# Mutating a helical minibinder against a DUF1565 domain

The surface this binder covers is a patchwork. Hydrophobic side chains from the target's helices lie beside a short, valine-rich strand, and the surrounding loops contribute lysine, arginine and glycine. The target is a DUF1565 domain-containing protein from Methyloceanibacter, and the binder is a 91-residue minibinder that meets it with helices 3 and 4.

Target sequence: MTWYVDPKTGLDSNDGRTPETAFKTLSHAIGAASKGDTVLLAAGAYDQDLPRLVGAARVARVTVGVVGGH

Starting binder: SEKEILEEIEKLLDEMIEALEKGEENVPEIMKELMKKLEQIKEPNEPISALKAIGPYLSELIEEEDYKENKEIIKKNIKTMKKLVEEIKKQ

Predicted starting complex, target first:
């Protein structure tokens, strides 16, 4: 499954399933994803948005990529 | 300089891919050096911001005892970081 993150227009309350309904933060998307999922990042500022993901459960093993490929 | 730091980061990313492919035991040590270099970059811009967000996540993946079973996922994350470094260097 593929999840979308957009720090400019996204909301962590979105479902993260399309670029138009992207999450706001990378850390939220990683928490929502399952092993083998892909998280795609839109262009934008990713302020140190990654609190430590450990502490509640094992970190999901996902591929992080970038939207657009350019 | 930032350019020198970015070149060192790129080398560490390449070393990590090679170590993963060879099954070497030093991948966690390379990851620690990568995190130190990432912290040295002080200028926020869009690719640097994304690069600094992925680093801690990659570190958590490599801290798992069975990370070698997920070599391909880890390599894909490293390749994303390499793309970001290339974009920063174009600026």
């Amino acid at each position: 499954m593929t999840w979308y993150v957009d720090p400019k227009t996204g909301l962590d309350s979105n479902d993260g399933r399309t670029p138009e309904t992207a999450f706001k933060t990378l850390s939220h998307a990683i928490g929502a994803a399952s092993k083998g999922d892909t998280v795609l990042l839109a262009a934008g500022a990713y302020d140190q948005d990654l609190p430590r993901l450990v502490g509640a459960a094992r970190v999901a093993r996902v591929t992080v990529g970038v939207v657009g490929g350019h | 300089s930032e350019k020198e730091i970015l070149e060192e980061i790129e080398k560490l990313l390449d070393e990590m891919i090679e170590a993963l492919e060879k099954g070497e035991e030093n991948v966690p040590e390379i990851m620690k050096e990568l995190m130190k270099k990432l912290e040295q970059i002080k200028e926020p811009n869009e690719p640097i911001s994304a690069l600094k967000a992925i680093g801690p996540y990659l570190s958590e993946l490599i801290e798992e005892e069975d990370y070698k079973e997920n070599k391909e996922i880890i390599k894909k994350n490293i390749k994303t970081m390499k793309k970001l470094v290339e974009e920063i260097k174009k600026q």

Every structure and change in binding described here was predicted computationally, and none was confirmed by measurement. Each variant was built on the best design so far, called the reference, and compared with it. Mutations always refer to the binder.

## E46Q/S49F

The E46Q/S49F pair was predicted to reduce affinity for the target. In helix 3, binder E46 had formed a salt bridge with target K8, while binder S49 hydrogen-bonded to the backbone of target Y46. Glutamine removed the charge, and phenylalanine replaced a small hydroxyl with a bulky ring. The variant could not be placed reliably on the target, and either mutation may have been responsible.

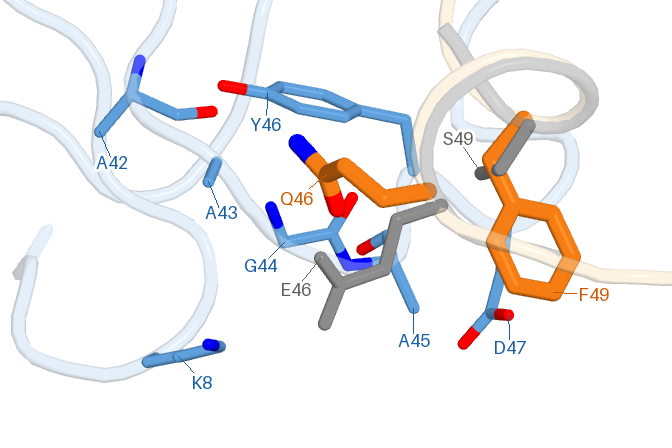
E46Q/S49F laid onto the earlier pose near target K8, G44 and Y46, with old side chains in gray, new ones in orange and target residues in blue. Only one of the repeated predictions is pictured each time, with dashes for its possible hydrogen bonds; the description keeps to bonds found in a majority of the models.

## N70Q

Taken alone, N70Q looked likely to bind about as tightly as the reference. Binder N70, in helix 4, rested against target R61, and glutamine did the same. Lengthening a neutral amide apparently offered the arginine nothing new, so the starting design remained the reference.

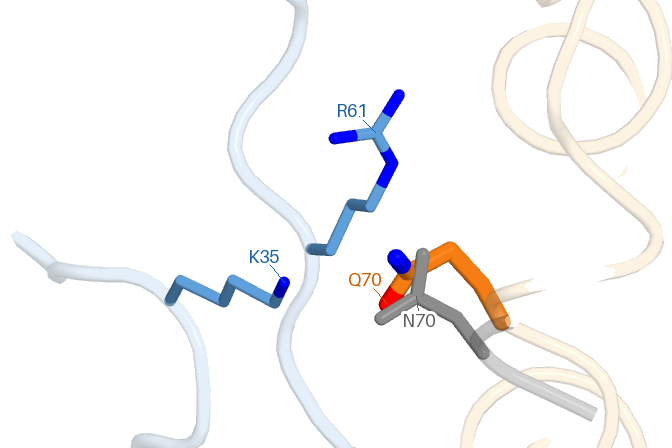
N70Q beside target K35 and R61.

## P56I/I73A

Predicted binding held steady with P56I/I73A. In helix 3, proline had only grazed target L50, whereas isoleucine settled against target L50 and L53. In helix 4, alanine gave up the contacts that I73 had made with target R61 and V62. A gain may have offset a loss, or both changes may have mattered little. Neither was kept.

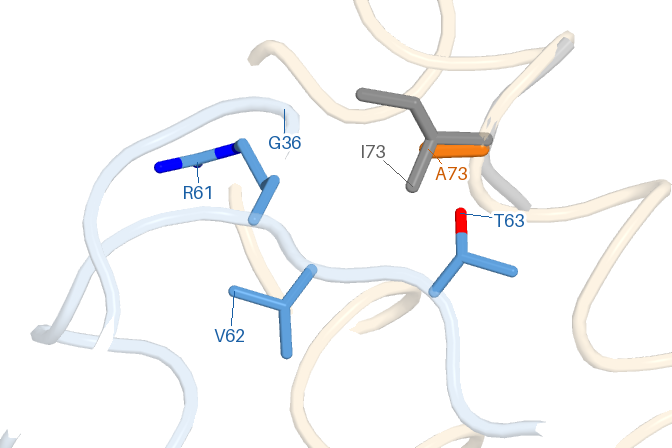
I73A near target R61, V62 and T63.

## A53T/I73V

Versus the reference, A53T/I73V was predicted to be a much weaker binder. Binder A53, in helix 3, had lightly touched target L26 and Y46, and threonine brought a branched, polar side chain to that largely hydrophobic spot. Valine shortened the side chain that had faced target R61 and V62. No dependable pose emerged. Since position 73 had just tolerated alanine, threonine was the likelier culprit, though it was not tested alone.

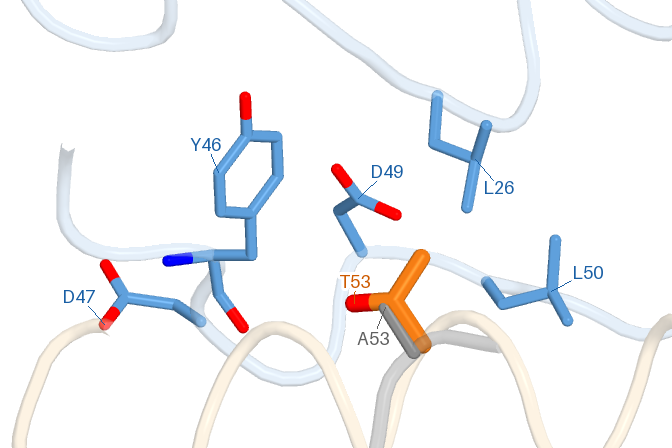
A53T laid onto the earlier pose near target L26, Y46 and L50.

## I73T

With I73T in place, modelled binding was about the same as for the reference. Threonine kept isoleucine's contact with target V62 and lost the one with target R61. This part of helix 4 seemed able to do without a large hydrophobic side chain, but the reference stayed unchanged.

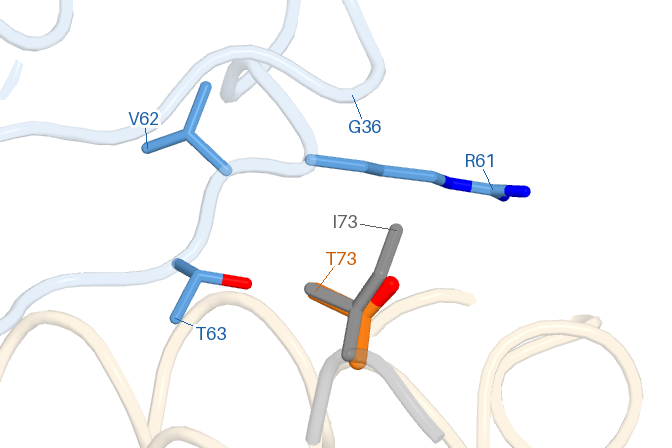
I73T near target R61, V62 and T63.

## Y57I

With Y57I, the predicted affinity rose. The helix 3 tyrosine had lain against target I30, V59, V62 and V64 and hydrogen-bonded to the backbone of target A60 and V62. Isoleucine gave up those bonds but retained contact with target I30, V59 and V64.

Nearby, binder K52 gained contact with target L50, and binder P56 with target L53 and V54, although contacts with target L41 and R61 were lost elsewhere. The smaller side chain may have let helix 3 settle against the target's hydrophobic helix. This variant became the reference.

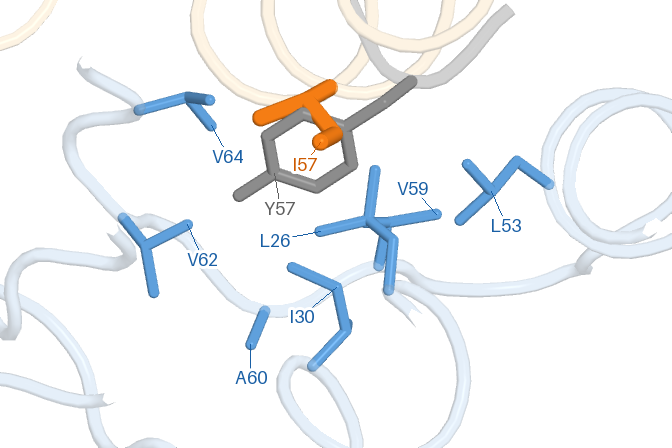
Y57I among target I30, V59, V62 and V64.

## P56W/T80L

The P56W/T80L pair was predicted to reduce affinity sharply. Binder P56 had fitted against target L53 and V54, where tryptophan would need far more room. In helix 4, binder T80 had hydrogen-bonded to the backbone of target V64, which a leucine side chain cannot do. The variant had no reliable pose, leaving crowding and the missing hydroxyl both plausible explanations.

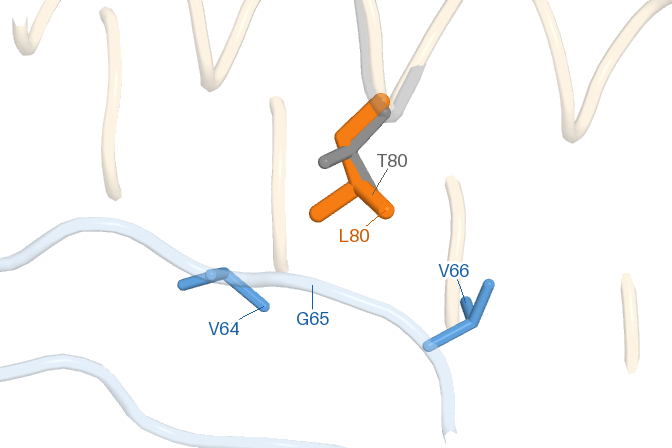
T80L laid onto the earlier pose beside target V64, G65 and V66.

## I57L

On its own, I57L was expected to bind less tightly than the reference. Leucine still reached target I30 but lost target V59 and V64, and neighboring binder P56 lost target V54. Leucine and isoleucine are the same size and branch at different carbons, which suggests that shape mattered here as well as hydrophobicity. Isoleucine stayed.

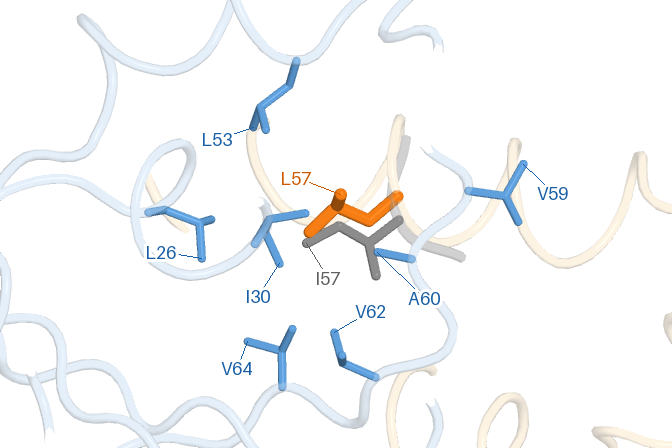
I57L among target I30, V59 and V64.

## K83F

Computed binding was essentially unchanged by K83F. The helix 4 lysine had leaned on target V66, and phenylalanine did likewise, while binder I57 lost touch with target V59. Lysine's hydrocarbon stem may already have supplied much of what the ring could offer. The mutation was not kept.

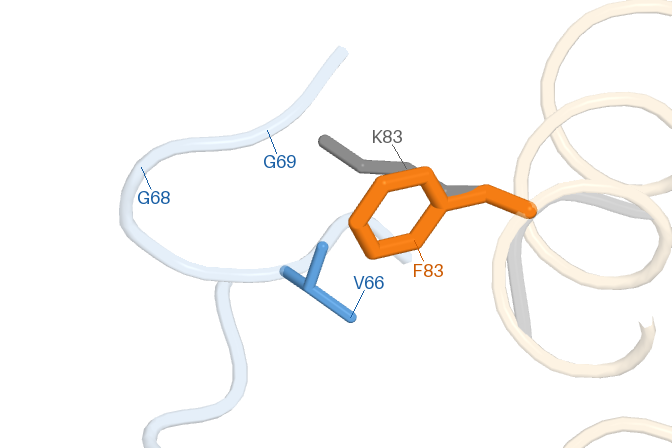
K83F near target V66, G68 and G69.

## I57L/N70H

Compared with the reference, I57L/N70H was probably a far weaker binder. Leucine again replaced the isoleucine that contacted target I30, V59 and V64. Histidine replaced binder N70, which in this reference hydrogen-bonded to target K35. No credible pose was found. The predicted loss exceeded that of I57L alone, so histidine seemed to add to the damage, perhaps by suiting the lysine poorly.

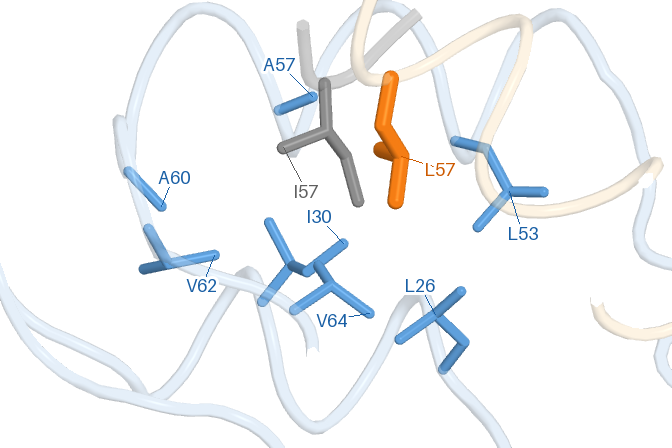
The I57L mutation of this pair, near target I30, V62 and V64.

## E60Y

With E60Y in place, predicted binding was stronger than for the reference. The helix 3 glutamate had contacted target V59, and tyrosine extended that contact to target R58. Binder P56 also picked up target L50. An aromatic ring offers a broad face to both valine and the long side chain of arginine, which may explain the gain. E60Y joined Y57I in the reference.

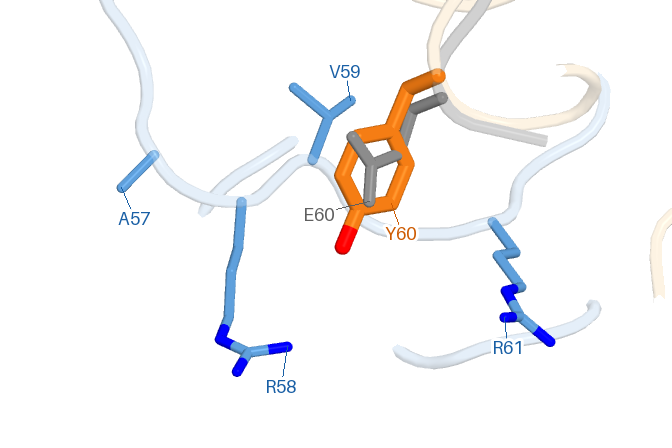
E60Y beside target R58, V59 and R61.

## A53V

With A53V, the computed affinity fell steeply. Alanine had only brushed target L26, Y46, L50 and L53, and valine made firmer contact with all but L50. However, the binder shifted, separating its S49 from target D47 and its Y60 from target R58. In this background, the extra bulk seemed to come at the expense of the wider fit, and the variant was dropped.

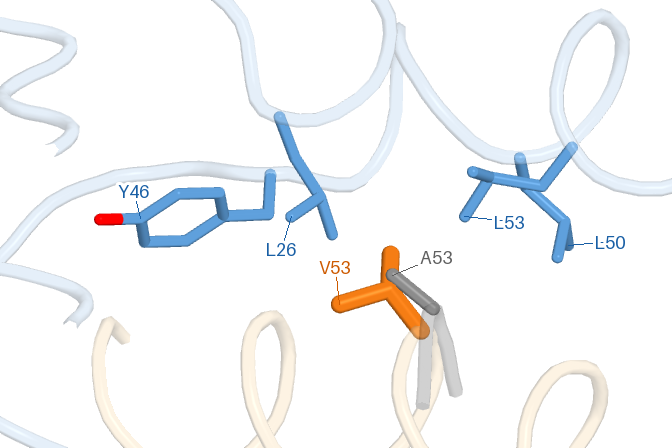
A53V among target L26, Y46, L50 and L53.

## I73Y

The I73Y substitution was predicted to reduce affinity greatly. By now, binder I73 made only glancing contact with target G36, R61, V62 and T63. That might have looked like space to fill, but tyrosine left the binder without a trustworthy pose. Given the earlier tolerance of alanine and threonine, the site probably had too little room for a large ring.

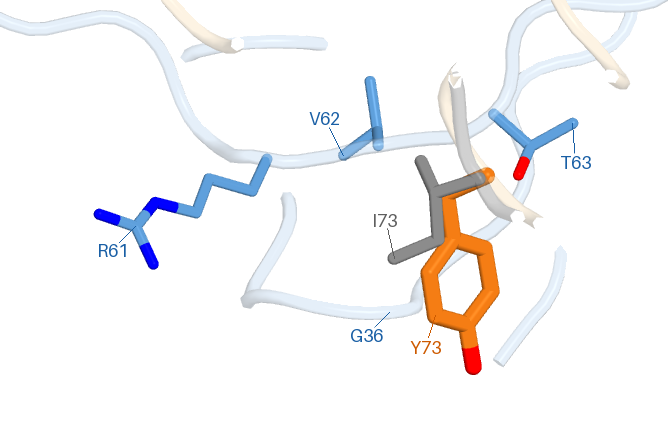
I73Y laid onto the earlier pose near target G36, R61, V62 and T63.

## P44N/E46D

The P44N/E46D variant was expected to bind far less tightly than the reference. Binder P44 sat in a loop without steady target contact, while binder E46 paired with target K8 and touched target G44. Aspartate kept the charge but shortened its reach, and asparagine may have loosened the loop before helix 3. With no convincing pose and neither mutation tested alone, the cause remained open.

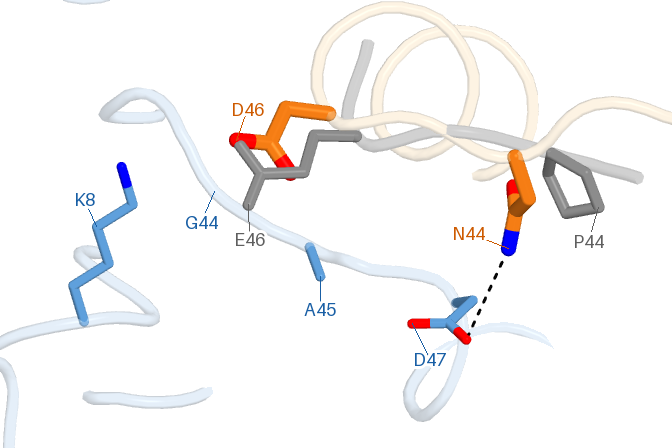
P44N/E46D near target K8, G44 and A45.

## A53V/N70D

Predicted binding improved with A53V/N70D. In place of alanine's light contacts, valine nestled against target L26, Y46, D49 and L50. Binder N70 had been only skimming target K35 and R61, whereas aspartate formed salt bridges with both. Binder I57 lost contact with target I30.

A53V alone had fared very poorly on the same reference, so N70D made the difference between the two variants. Its salt bridges may have held the binder in a position that accommodated valine. N70D was never tested alone, leaving valine's contribution uncertain. Both mutations were carried forward.

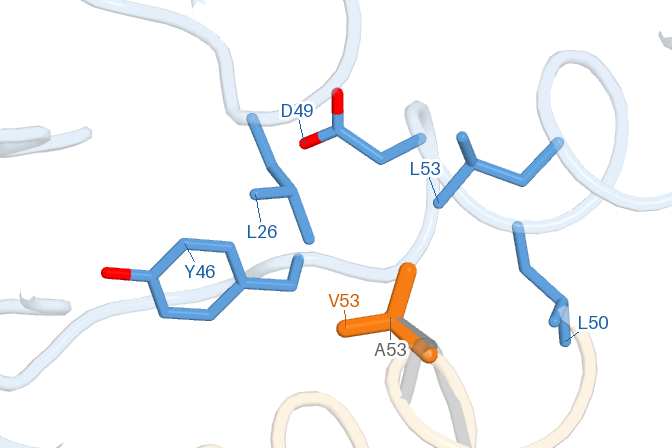
The A53V mutation of this pair, among target L26, Y46, D49 and L50.

## E64D

Versus the reference, E64D was probably an equally good binder. From the loop between helices 3 and 4, binder E64 had both rested against target R61 and formed a salt bridge with it. The shorter aspartate kept only the salt bridge, so the extra contact apparently counted for little. The reference did not change.

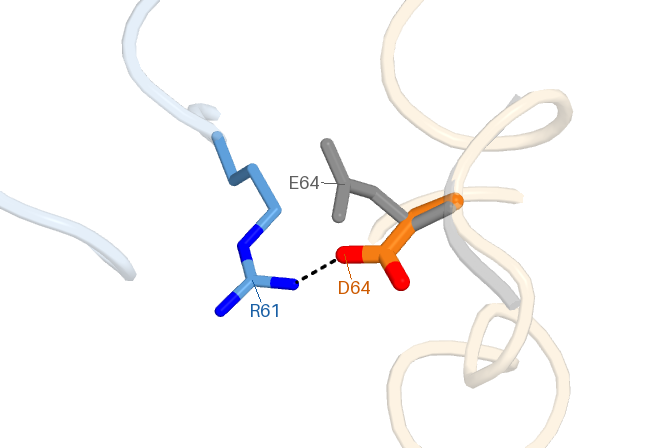
E64D beside target R61.

## D66Q/K83Y

With D66Q/K83Y in place, modelled binding was stronger than for the reference. Both positions lie in helix 4. Glutamine exchanged aspartate's salt bridge with target R61 for an uncharged contact. Binder K83 had been barely reaching target G69 and H70, while tyrosine lay against target V66 and G69. Binder Y60 also gained contact with target R61, as binder E64 lost its hold on it.

With binder D70 available to pair with the arginine, the other acids may have been dispensable, and the new ring may have covered the target's tail better. Neither mutation could be credited separately, and both entered the reference.

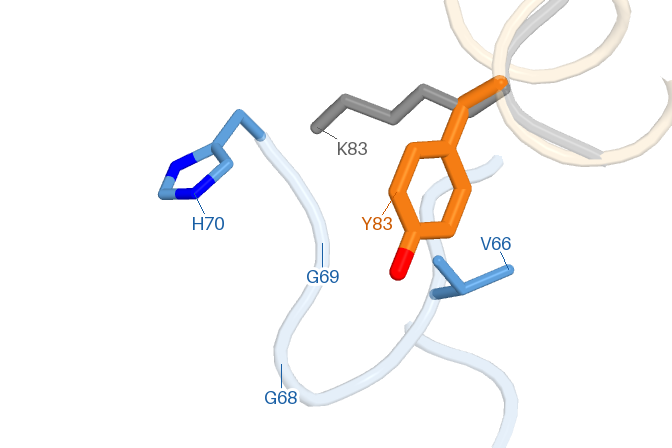
K83Y near target V66, G69 and H70.

## K76G/Y83W

With K76G/Y83W, the predicted affinity stayed where it was. Binder K76, in helix 4, had rested on target T63, and glycine left only faint contact with target T63 and V64. Tryptophan touched target V66 and G69, just as tyrosine had. Unless their effects cancelled, neither the lysine side chain nor the exact ring size mattered much. The pair was not kept.

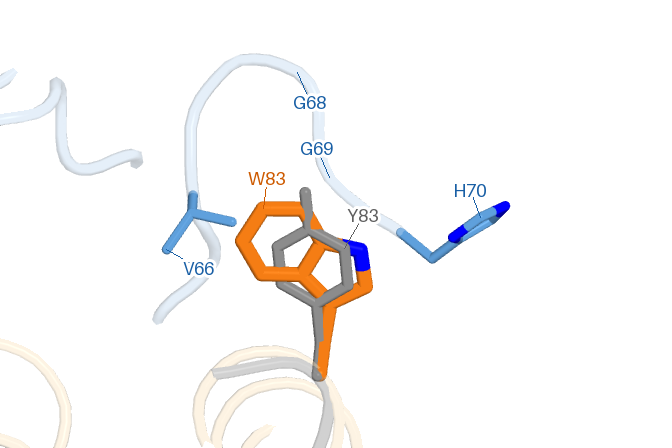
Y83W near target V66, G68 and G69.

## L61Y

The L61Y substitution was predicted to reduce affinity substantially. Binder L61, in helix 3, had lain against target R61 and shared a backbone hydrogen bond with it. Tyrosine contacted target A57 and R61 and hydrogen-bonded to the backbone of target A60 and V62. Binder Y60, D70 and I73 gained contacts too.

Farther along the helix, however, binder S49 and A50 lost their packing against target Y46, and binder K52 lost target L50. The ring may have levered that end of helix 3 away from the target. Leucine was retained.

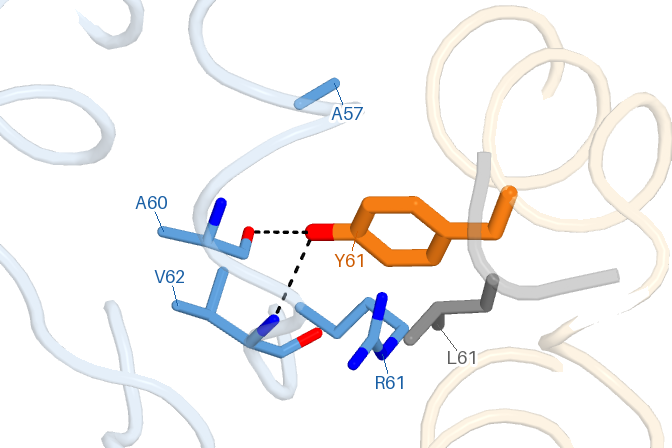
L61Y among target A57, A60, R61 and V62.

## What this target wants from a binder

The best design overall carried A53V/Y57I/E60Y/D66Q/N70D/K83Y. It was predicted to bind far better than the starting design, and its interface was modelled with confidence.

Final binder: SEKEILEEIEKLLDEMIEALEKGEENVPEIMKELMKKLEQIKEPNEPISALKVIGPILSYLIEEEQYKEDKEIIKKNIKTMKYLVEEIKKQ

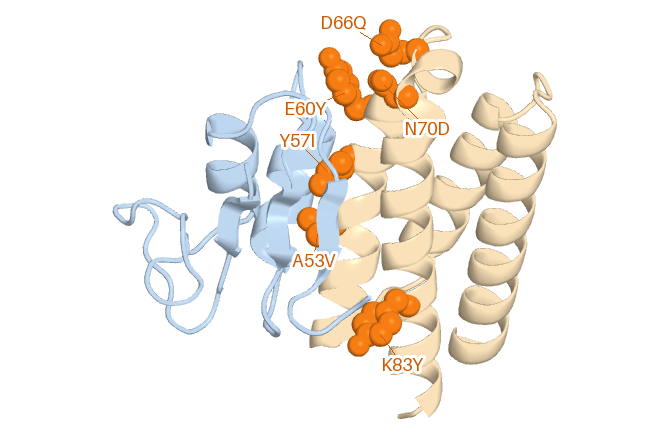
The final complex, with the target in pale blue, the binder in pale orange and side chains that differ from the start as orange spheres.

Along helix 3, the predictions favor closely fitting hydrophobic side chains. Isoleucine at binder position 57, facing target L53 and V64, did better than tyrosine or leucine. Tyrosine suited position 60, against the target's R58 to R61 loop, while position 61 preferred leucine to tyrosine. Valine at position 53, beside target L26 and Y46, was favorable only in company with N70D.

Along helix 4, they favor aspartate at position 70, between target K35 and R61. The final design also had glutamine at 66 and tyrosine at 83, the latter over target V66 and G69, though these were supported only as a pair. Positions 64, 73 and 76 appeared to tolerate smaller side chains.

The modelled interface also retained its original polar anchors: binder E46 paired with target K8, binder S49 bonded to the backbone of target Y46, and binder N77 and T80 bonded to the backbone around target V64. N77 was never mutated, and the others were changed only in double mutants, all of which fared worse, so preserving them is the cautious choice.

The predictions argue against large rings at binder positions 61 and 73, and possibly 56, and against enlarging position 53 on its own. Extra local contacts did not make a design better when the rest of helix 3 lost its fit.